A single tryptophan stands out on the helical face where this binder settles, a broad aromatic surface in the company of isoleucines, a phenylalanine and a lysine. It belongs to the target, a hemerythrin from an unclassified member of Candidatus Margulisiibacteriota. Hemerythrins are helical proteins best known for carrying oxygen on a pair of iron atoms. The binder is a nanobody, a single antibody domain that reaches its target mainly through three loops, CDR1, CDR2 and CDR3. Every structure and every outcome below is computed: each effect is a model's reading of a predicted interface, and no experiment stands behind it.

Target sequence: MDFIVWNDTYSLNVANINEQHKELFELINNFYRGVDKSINKKTLSKVLAEFLNYTKYHFSTEETFLHKHDYPYYEEHKLVHDKFIMEIVDFQKAFNNDDIQPTIELLKFIKNWLISHIFIMDKQYSTYFQENDMIPG

Starting binder sequence: QVKLQESGGGLVQPGGSLRLSCASSVPIFDFLGMGWYRQAPGKQRELVAGIPYPDHLMYADSVKGRFTISRDDAKNTVFLQMNSLTTEDTAVYYCNAVVLEDDEPREYWGQGTQVTVSS

In silico complex, binder last:
């Protein structure tokens, strides 16, 4: 059973962002399975790096879209993204130095962060563009 | 089923203060996020302040420095302290919660409470 499961309640009016959110779900599930099955550190480090790199790519895509369309709350949205990246980078650094280990509680934090972010912040911009007839392409 | 009940709205003069409360029928400690939205006549509903995850508070630019969102898990309540109110703050204020039920996110909304800022 997957740790996080996509369904249409997550959908925004931005098709490429929806596809990127689906990919993030898969990467979170891969990270969860690696932790749950206690895979070796070298492999788990690669899984974490893949998740982090894709997250940066996804955030950059979203931020570029919001900035291009003069979204009024672009700076707040980017700040939340930057803070999350900083937290995961700090974890990655400590994990690679053998200072800490990933736990199911970390995975729960990541899952809950992403769900809340989509439903509160991402839907805010989706609603904004829909109400202003700005259909992103 | 989660039920949200807003209170604390009313009529206030410009420069005045109000404190809104949103009481949940169930414990809120594991909610994914809670927030306050408002809708003025003829305008779209907008986020005013939110707690999207445990250590982050967010505010619309128009209310930063004047409004403070907080939560009290022991009371199952989220608050919005509104200071230095202006007529532009007149709206119906809605409480919102995002909850994970059987691995499915669900949104819950209160019925709204009217805030009117007028001389």
């Amino acid at each position: 059973m997957d740790f996080i499961v996509w369904n249409d309640t997550y959908s925004l009016n931005v098709a490429n962002i929806n596809e990127q959110h689906k990919e993030l779900f898969e990467l979170i599930n891969n990270f969860y399975r690696g932790v749950d099955k206690s895979i070796n550190k070298k492999t788990l480090s690669k899984v974490l790096a893949e998740f982090l790199n894709y997250t940066k790519y996804h955030f950059s895509t979203e931020e570029t879209f919001l900035h291009k369309h003069d979204y009024p709350y672009y700076e707040e949205h980017k700040l939340v993204h930057d803070k999350f990246i900083m937290e995961i980078v700090d974890f990655q650094k400590a994990f690679n130095n053998d200072d800490i280990q990933p736990t199911i509680e970390l995975l729960k934090f990541i899952k809950n962060w992403l769900i809340s972010h989509i439903f509160i912040m991402d839907k805010q911009y989706s609603t904004y563009f829909q109400e202003n007839d700005m259909i992103p392409g | 089923q989660v039920k949200l009940q807003e209170s604390g709205g009313g009529l206030v003069q410009p420069g005045g203060s109000l404190r809104l409360s949103c009481a949940s029928s169930v414990p809120i400690f594991d909610f994914l996020g809670m927030g306050w939205y408002r809708q003025a006549p003829g305008k779209q509903r907008e986020l005013v302040a939110g707690i999207p995850y445990p250590d982050h508070l967010m505010y619309a630019d128009s209310v930063k420095g004047r409004f403070t969102i907080s939560r009290d898990d022991a009371k199952n309540t989220v608050f919005l302290q509104m200071n230095s109110l202006t007529t532009e703050d007149t709206a119906v204020y809605y409480c919102n919660a995002v909850v994970l039920e059987d691995d499915e996110p669900r949104e819950y909304w209160g019925q709204g409470t009217q805030v009117t800022v007028s001389s």

Residue numbers simply count along each chain as shown, so the binder's do not follow an antibody numbering scheme. The tryptophan is the target's Trp113. In the starting model the binder's Tyr53, in CDR2, packs against it and against the target's Val80. Nearby, Pro52 rests on the target's Ile120 and Met58 on its Glu76 and Met121. CDR1 contributes Leu32, which lies on the target's Asn112 and Ile115. CDR3 brings Val98 and Pro105 to the target's Phe119, while Asp103 forms a salt bridge with its Lys111. This is the first working design, and swaps are tried on it one at a time.

The first swap is P105Y, in CDR3. Pro105 packs on the target's Tyr10, Ile115 and Phe119, a largely greasy patch, and tyrosine offers a larger aromatic ring with a hydroxyl group. It would seem that P105Y leaves predicted affinity for the target lower. The model gives no trustworthy placement for the new design, so there are no contacts to compare. One possible reason is that the bulkier ring doesn't fit where the compact proline did. Pro105 stays.

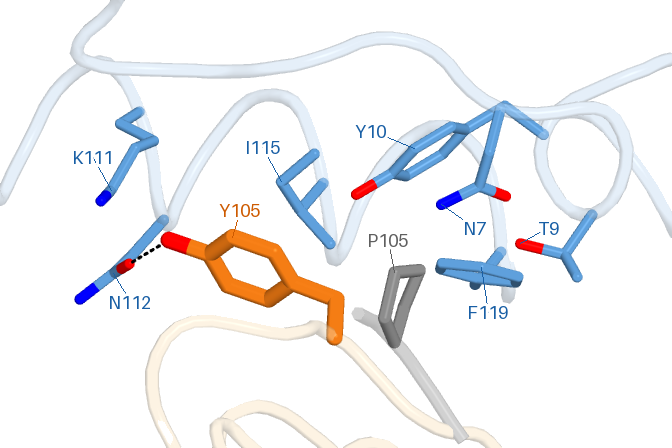
P105Y in close-up, with the old side chain in gray, the new one in orange and the target's Asn7, Thr9, Tyr10, Lys111, Asn112, Ile115 and Phe119 in blue. The close-ups each come from a single predicted structure, whose polar contacts are dashed; the text goes by what most predictions agree on, which may be fewer bonds.

Next comes D103N, also in CDR3. Asp103 holds the target's Lys111 through a salt bridge, and the swap trades its negative charge for a neutral amide of nearly the same size. With D103N, the binder is expected to bind more tightly. Asn103 now hydrogen-bonds to Lys111 and also to the backbone of the target's Phe3. The second bond may repay the lost charge, since an amide can hydrogen-bond without being charged. D103N is carried forward, and the working design now has Asn103.

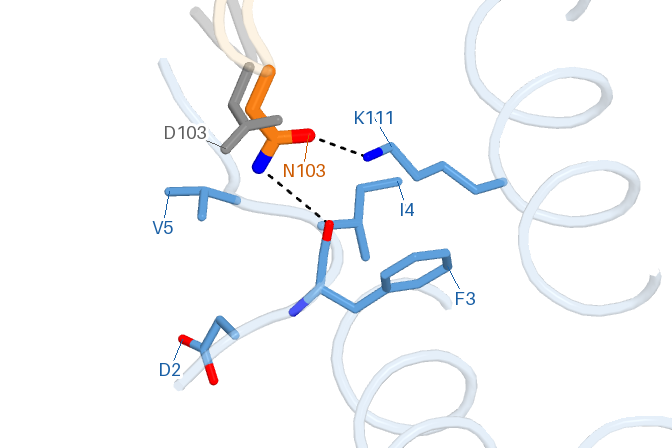
D103N in close-up, with the target's Asp2, Phe3, Ile4, Val5 and Lys111.

Position 105 comes up again with P105T. In the working design Pro105 packs on the target's Tyr10 and Phe119. Threonine is also small, but it brings a hydroxyl group and lacks proline's ring. The P105T change hurts predicted binding, and by a large margin. Again the model finds no placement it can stand behind. With tyrosine and threonine both falling short, size alone is unlikely to be the issue; proline's rigid, nonpolar ring may be what suits this spot. The working design keeps Pro105.

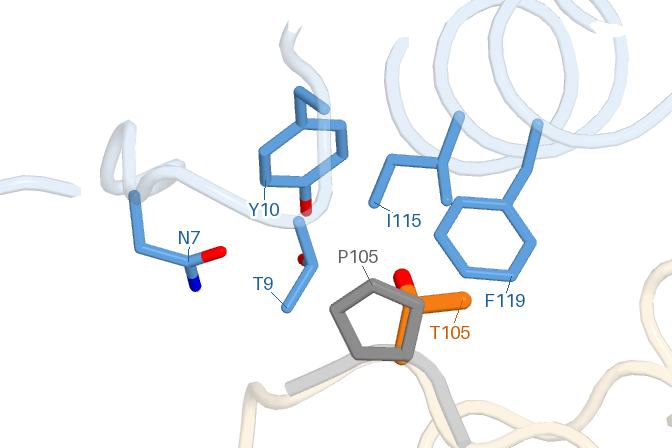
P105T in close-up, the variant laid onto the earlier design's pose, with the target's Asn7, Thr9, Tyr10, Ile115 and Phe119.

The following design carries M58R, at the far end of CDR2. Met58 packs on the target's Glu76 and Met121, and the swap replaces a flexible, greasy side chain with a long, positively charged one. If M58R is introduced into the binder, binding to the target is predicted to improve greatly. Arg58 hydrogen-bonds to the target's Gln124. Around it, Tyr53 gains packing on the target's Phe109 and Asn112 but gives up Val80, and Pro52 loses a backbone hydrogen bond to Ser116. Arginine's length and polarity probably suit this polar edge better than methionine does. The working design now has Arg58 as well as Asn103.

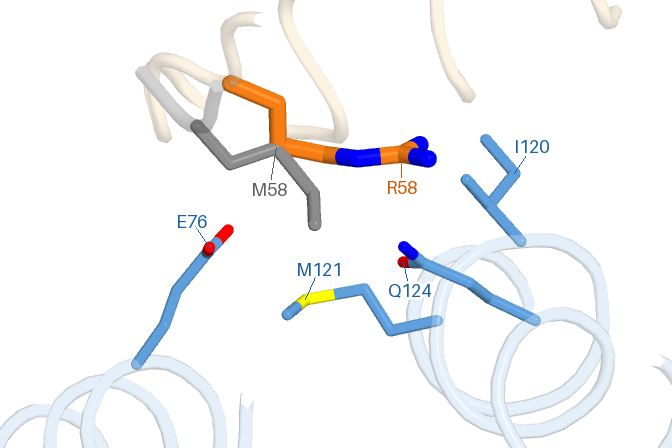
M58R in close-up, with the target's Glu76, Ile120, Met121 and Gln124.

H56W turns to the middle of CDR2. His56 packs on the target's Val80 and hydrogen-bonds to Trp113; tryptophan would put a much larger ring in its place. Target affinity for H56W, set against the working design, is predicted to be far lower. That comes despite a longer list of contacts: Trp56 packs on the target's Glu76, Leu79, Val80 and Lys83 and hydrogen-bonds to Glu76. The bond to Trp113 is gone, though, and the neighboring Tyr53 loses Phe109 and Asn112. The large ring may win its own contacts at the expense of those around it. His56 remains.

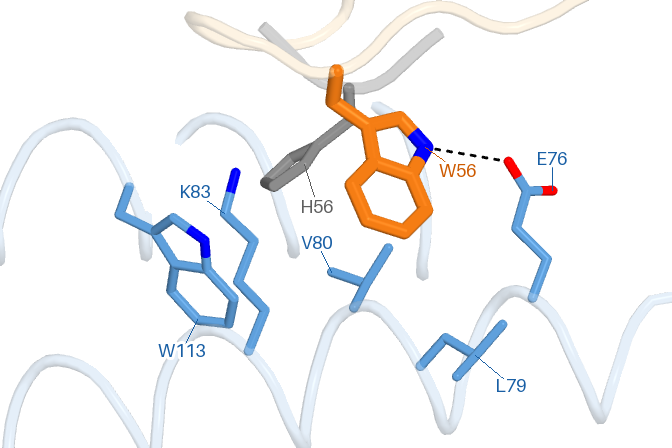
H56W in close-up, with the target's Glu76, Leu79, Val80, Lys83 and Trp113.

With R58Y the newly placed arginine is itself put to the test. Arg58 hydrogen-bonds to the target's Gln124, and tyrosine would exchange its charge for an aromatic ring. The predicted change in binding for R58Y is a large decrease. Tyr58 packs on the target's Glu76 and Met121, the same pair that methionine touched, and the bond to Gln124 disappears. Tyr53 also loses its contacts with Asn112 and the backbone of the binder there no longer bonds to Ser116. Packing at this position seems a poor substitute for a long, charged side chain. Arg58 is kept.

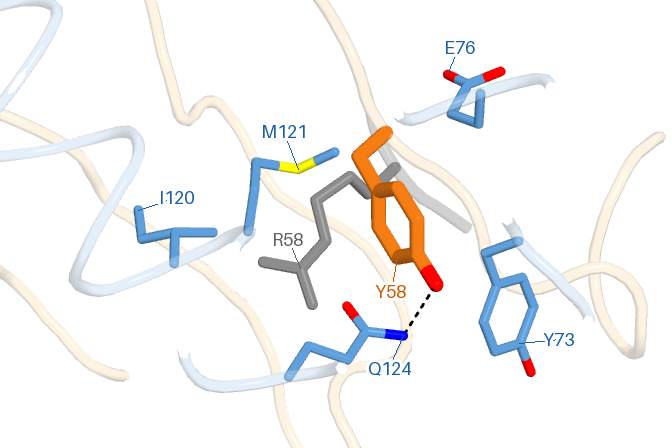
R58Y in close-up, with the target's Tyr73, Glu76, Ile120, Met121 and Gln124.

G33R moves to CDR1. Gly33 has no side chain and only just meets the target's Ile120, so the swap introduces both bulk and positive charge. It would seem that G33R leaves predicted affinity for the target much lower. Arg33 does pack on Ile120, but Val98 loses its own hold on that residue and His56 its bond to Trp113. A bulky charged group set against a greasy isoleucine is a likely source of trouble. The working design stays as it was.

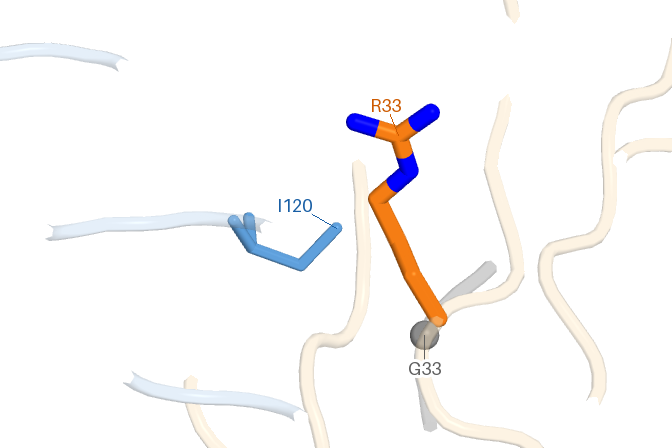
G33R in close-up, with the target's Ile120.

R58H offers position 58 a smaller ring that can still hydrogen-bond. Arg58 again starts from its single bond to the target's Gln124. With R58H, the binder is expected to bind less tightly. His58 hydrogen-bonds to both Gln124 and Glu76 and packs on Glu76 and Tyr73, so its own contacts look richer. Elsewhere, Leu32 lets go of Ser116, and Tyr53 trades Phe109 and Asn112 for Val80 and Ser116. Histidine is shorter than arginine and usually uncharged, which may explain part of the drop. Arg58 stays.

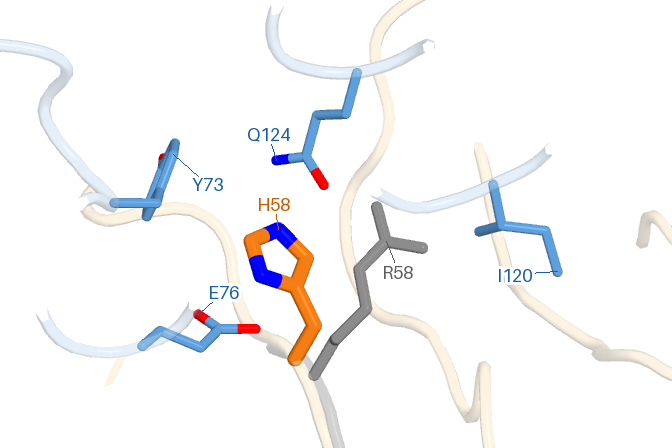
R58H in close-up, with the target's Tyr73, Glu76, Ile120 and Gln124.

L100Q is a CDR3 swap that keeps roughly the same size while turning a greasy side chain polar. Leu100 packs on the target's Ile115. The L100Q change is predicted to hurt binding badly. Gln100 makes only glancing contact with the target's Tyr10, Lys111 and Ile115, and Val98 loses its packing on Ile120. Burying a polar amide beside isoleucine probably costs more than it returns. Leu100 is retained.

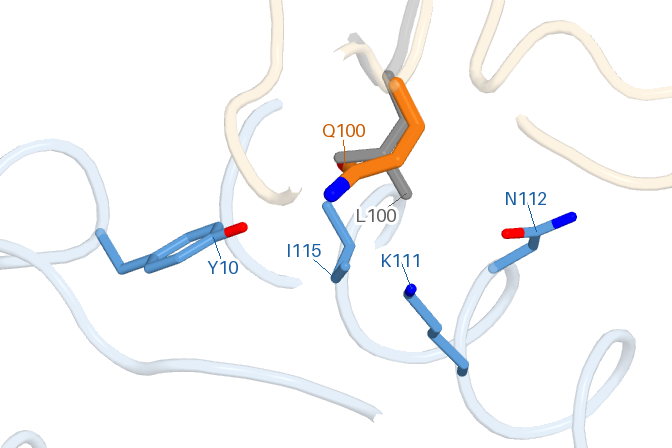
L100Q in close-up, with the target's Tyr10, Lys111, Asn112 and Ile115.

D55E is the gentlest kind of swap, lengthening an acidic side chain in CDR2 without altering its charge. In the working design Asp55 forms a salt bridge with the target's Lys83. If D55E is introduced into the binder, binding to the target is predicted to weaken. Glu55 makes the same salt bridge with Lys83, and no other contact is seen to shift. The contacts don't explain this result. Asp55 stays.

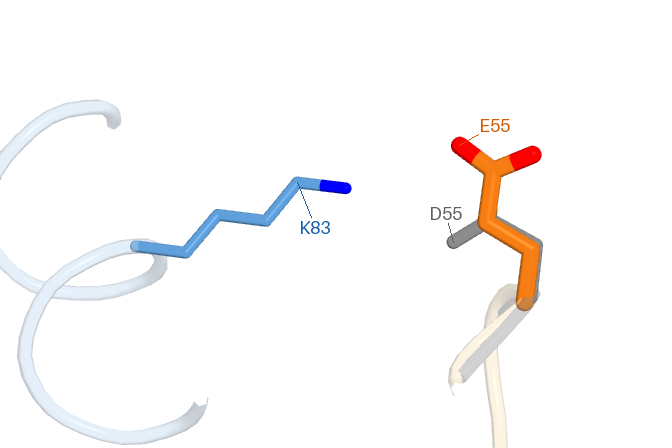
D55E in close-up, with the target's Lys83.

L32W enlarges a greasy residue of CDR1. Leu32 packs on the target's Asn112, Ile115 and Ser116, and its backbone hydrogen-bonds to Ser116. Target affinity for L32W, compared with the working design, is predicted to be far lower. The model offers no dependable placement, so the new contacts can't be read. Tryptophan is also hydrophobic but much larger, so a shortage of room is a reasonable guess. Leu32 holds its place.

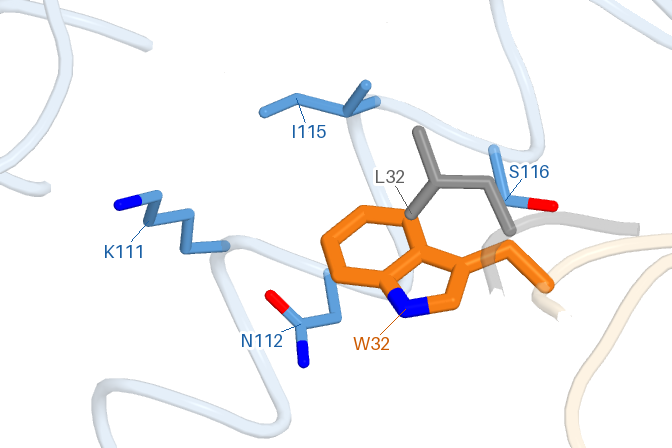
L32W in close-up, with the target's Lys111, Asn112, Ile115 and Ser116.

G33K returns to the glycine of CDR1, with its slight touch on the target's Ile120, and this time brings in lysine. The predicted change in binding for G33K is a large decrease. No reliable placement emerges here either. Like arginine at the same position, lysine adds length and positive charge next to a greasy residue, and the same inference covers both. Gly33 remains.

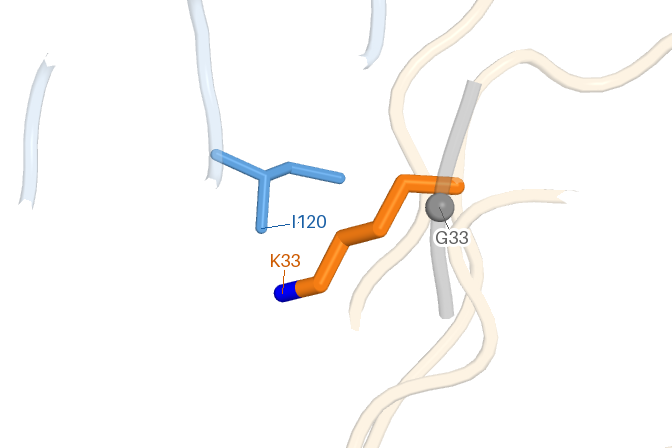
G33K in close-up, with the target's Ile120.

N103A asks what the amide at position 103 is worth. Asn103 packs on the target's Val5 and hydrogen-bonds to Lys111, while its backbone bonds to Tyr10. Alanine cuts the side chain back to a single methyl group. It would seem that N103A leaves predicted affinity for the target far lower. Backbone bonds to the target's Asn7 and Tyr10 are present, but the side chain's bond to Lys111 and its packing on Val5 are gone. That points to the polar side chain itself as an important part of the contact. Asn103 is kept.

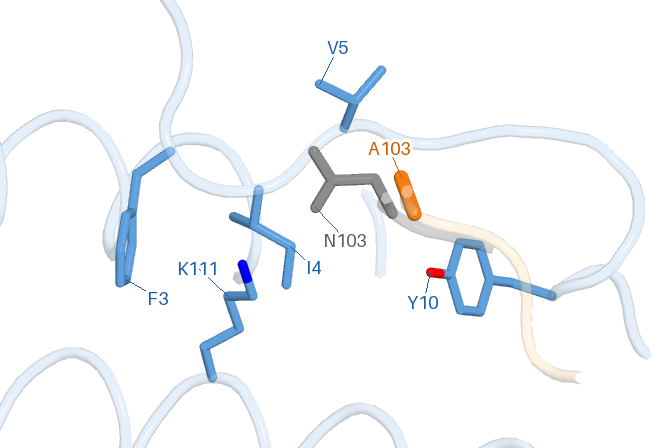
N103A in close-up, with the target's Phe3, Ile4, Val5, Tyr10 and Lys111.

Y53S goes to the tyrosine that faces the target's tryptophan. Tyr53 packs on the target's Phe109, Asn112 and Trp113, and its backbone hydrogen-bonds to Ser116. Serine keeps a hydroxyl group but has no ring. With Y53S, the binder is expected to bind far less tightly. The model can't settle on a convincing placement. Losing a large aromatic surface opposite Trp113 and Phe109 is the likely reason. Tyr53 stays.

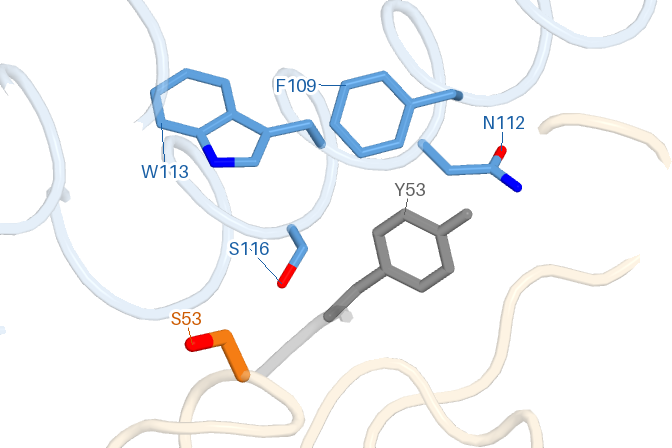
Y53S in close-up, with the target's Phe109, Asn112, Trp113 and Ser116.

P52V replaces one compact greasy residue of CDR2 with another. Pro52 packs on the target's Ile120. The P52V change is predicted to help binding, and strongly. Val52 packs on Ile120 and also on Met121. His56 picks up Met121 too while losing its bond to Trp113, and Leu100 gains packing on Lys111. The wider greasy contact probably helps, though the shifts nearby may share in the effect. The working design now combines Val52, Arg58 and Asn103.

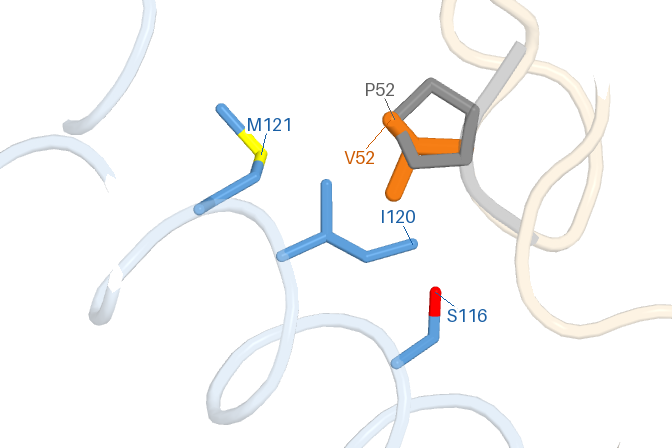
P52V in close-up, with the target's Ser116, Ile120 and Met121.

V52I adds one more carbon at the same position, where Val52 lies on the target's Ile120 and Met121. If V52I is introduced into the binder, binding to the target is predicted to stay about the same. Ile52 packs on the same two residues, while Tyr53 loses its backbone bond to Ser116 and His56 its packing on Met121. The two side chains are close in shape and character, which fits so small a difference. With nothing gained, valine is kept.

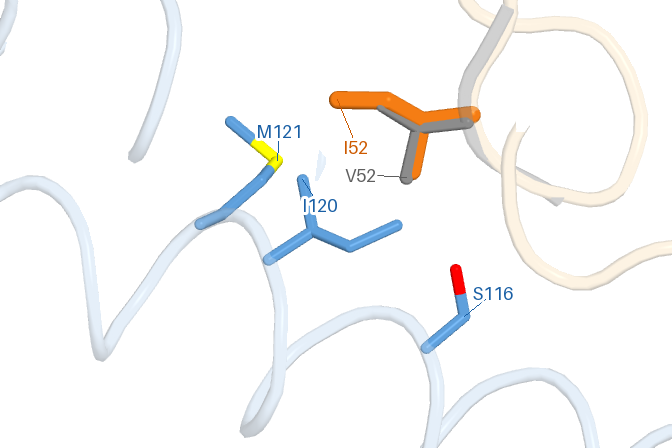
V52I in close-up, with the target's Ser116, Ile120 and Met121.

Y53H tries a smaller, more polar ring opposite the target's Trp113. Tyr53 still packs on Phe109, Asn112 and Trp113, with its backbone bonded to Ser116. Target affinity for Y53H, against the working design, is predicted to be lower. His53 keeps the backbone bond and the packing on Asn112 but loses both Phe109 and Trp113. Its smaller ring probably covers less of this aromatic surface. Tyr53 stays, and the working design is unchanged.

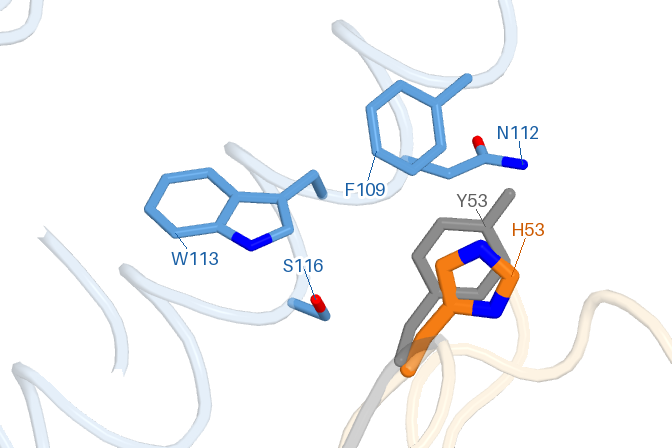
Y53H in close-up, with the target's Phe109, Asn112, Trp113 and Ser116.

The best design overall is therefore the starting nanobody with three swaps, P52V, M58R and D103N. It is predicted to bind far better than the start, and the model is confident of its interface.

Final binder sequence: QVKLQESGGGLVQPGGSLRLSCASSVPIFDFLGMGWYRQAPGKQRELVAGIVYPDHLRYADSVKGRFTISRDDAKNTVFLQMNSLTTEDTAVYYCNAVVLEDNEPREYWGQGTQVTVSS

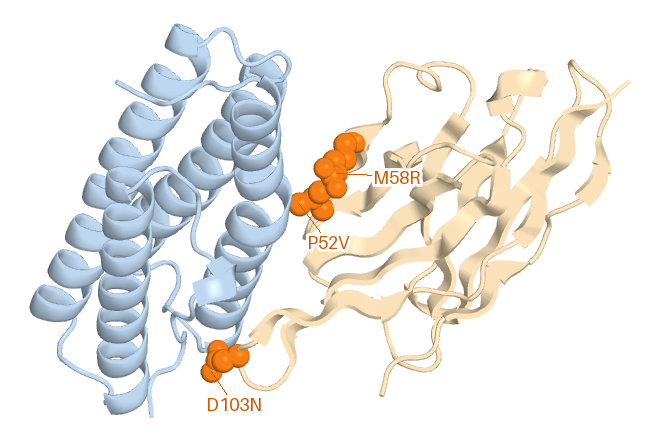
The whole final complex, with the target in pale blue, the binder in pale orange and the side chains that differ from the start shown as orange spheres.

Taken together, the predictions favor a binder that sets a mostly greasy, aromatic center against the target's helices and adds a few well-placed polar contacts around it. Position 53 wants the full ring of tyrosine facing the target's Trp113 and Phe109; histidine falls short and serine falls much further. Position 52 favors a compact, branched greasy side chain against Ile120 and Met121, with valine and isoleucine about equal and both ahead of proline. Leucine is favored at position 32 over tryptophan and at position 100 over glutamine, and proline at position 105 over tyrosine or threonine.

Among the polar positions, 58 favors arginine, which reaches Gln124, over methionine, tyrosine or histidine. Position 103 favors asparagine, whose side chain bonds to Lys111, with aspartate behind it and alanine well behind. Aspartate is preferred to glutamate at position 55, for reasons the contacts leave open. What to avoid is bulk or charge at position 33, where glycine sits close to Ile120, and an oversized ring at position 56, where histidine does better than tryptophan. The swaps at 56 and 58 also carry a broader caution: a side chain can collect more contacts of its own and still be predicted to weaken the whole, so its neighbors deserve as much attention as the residue being changed.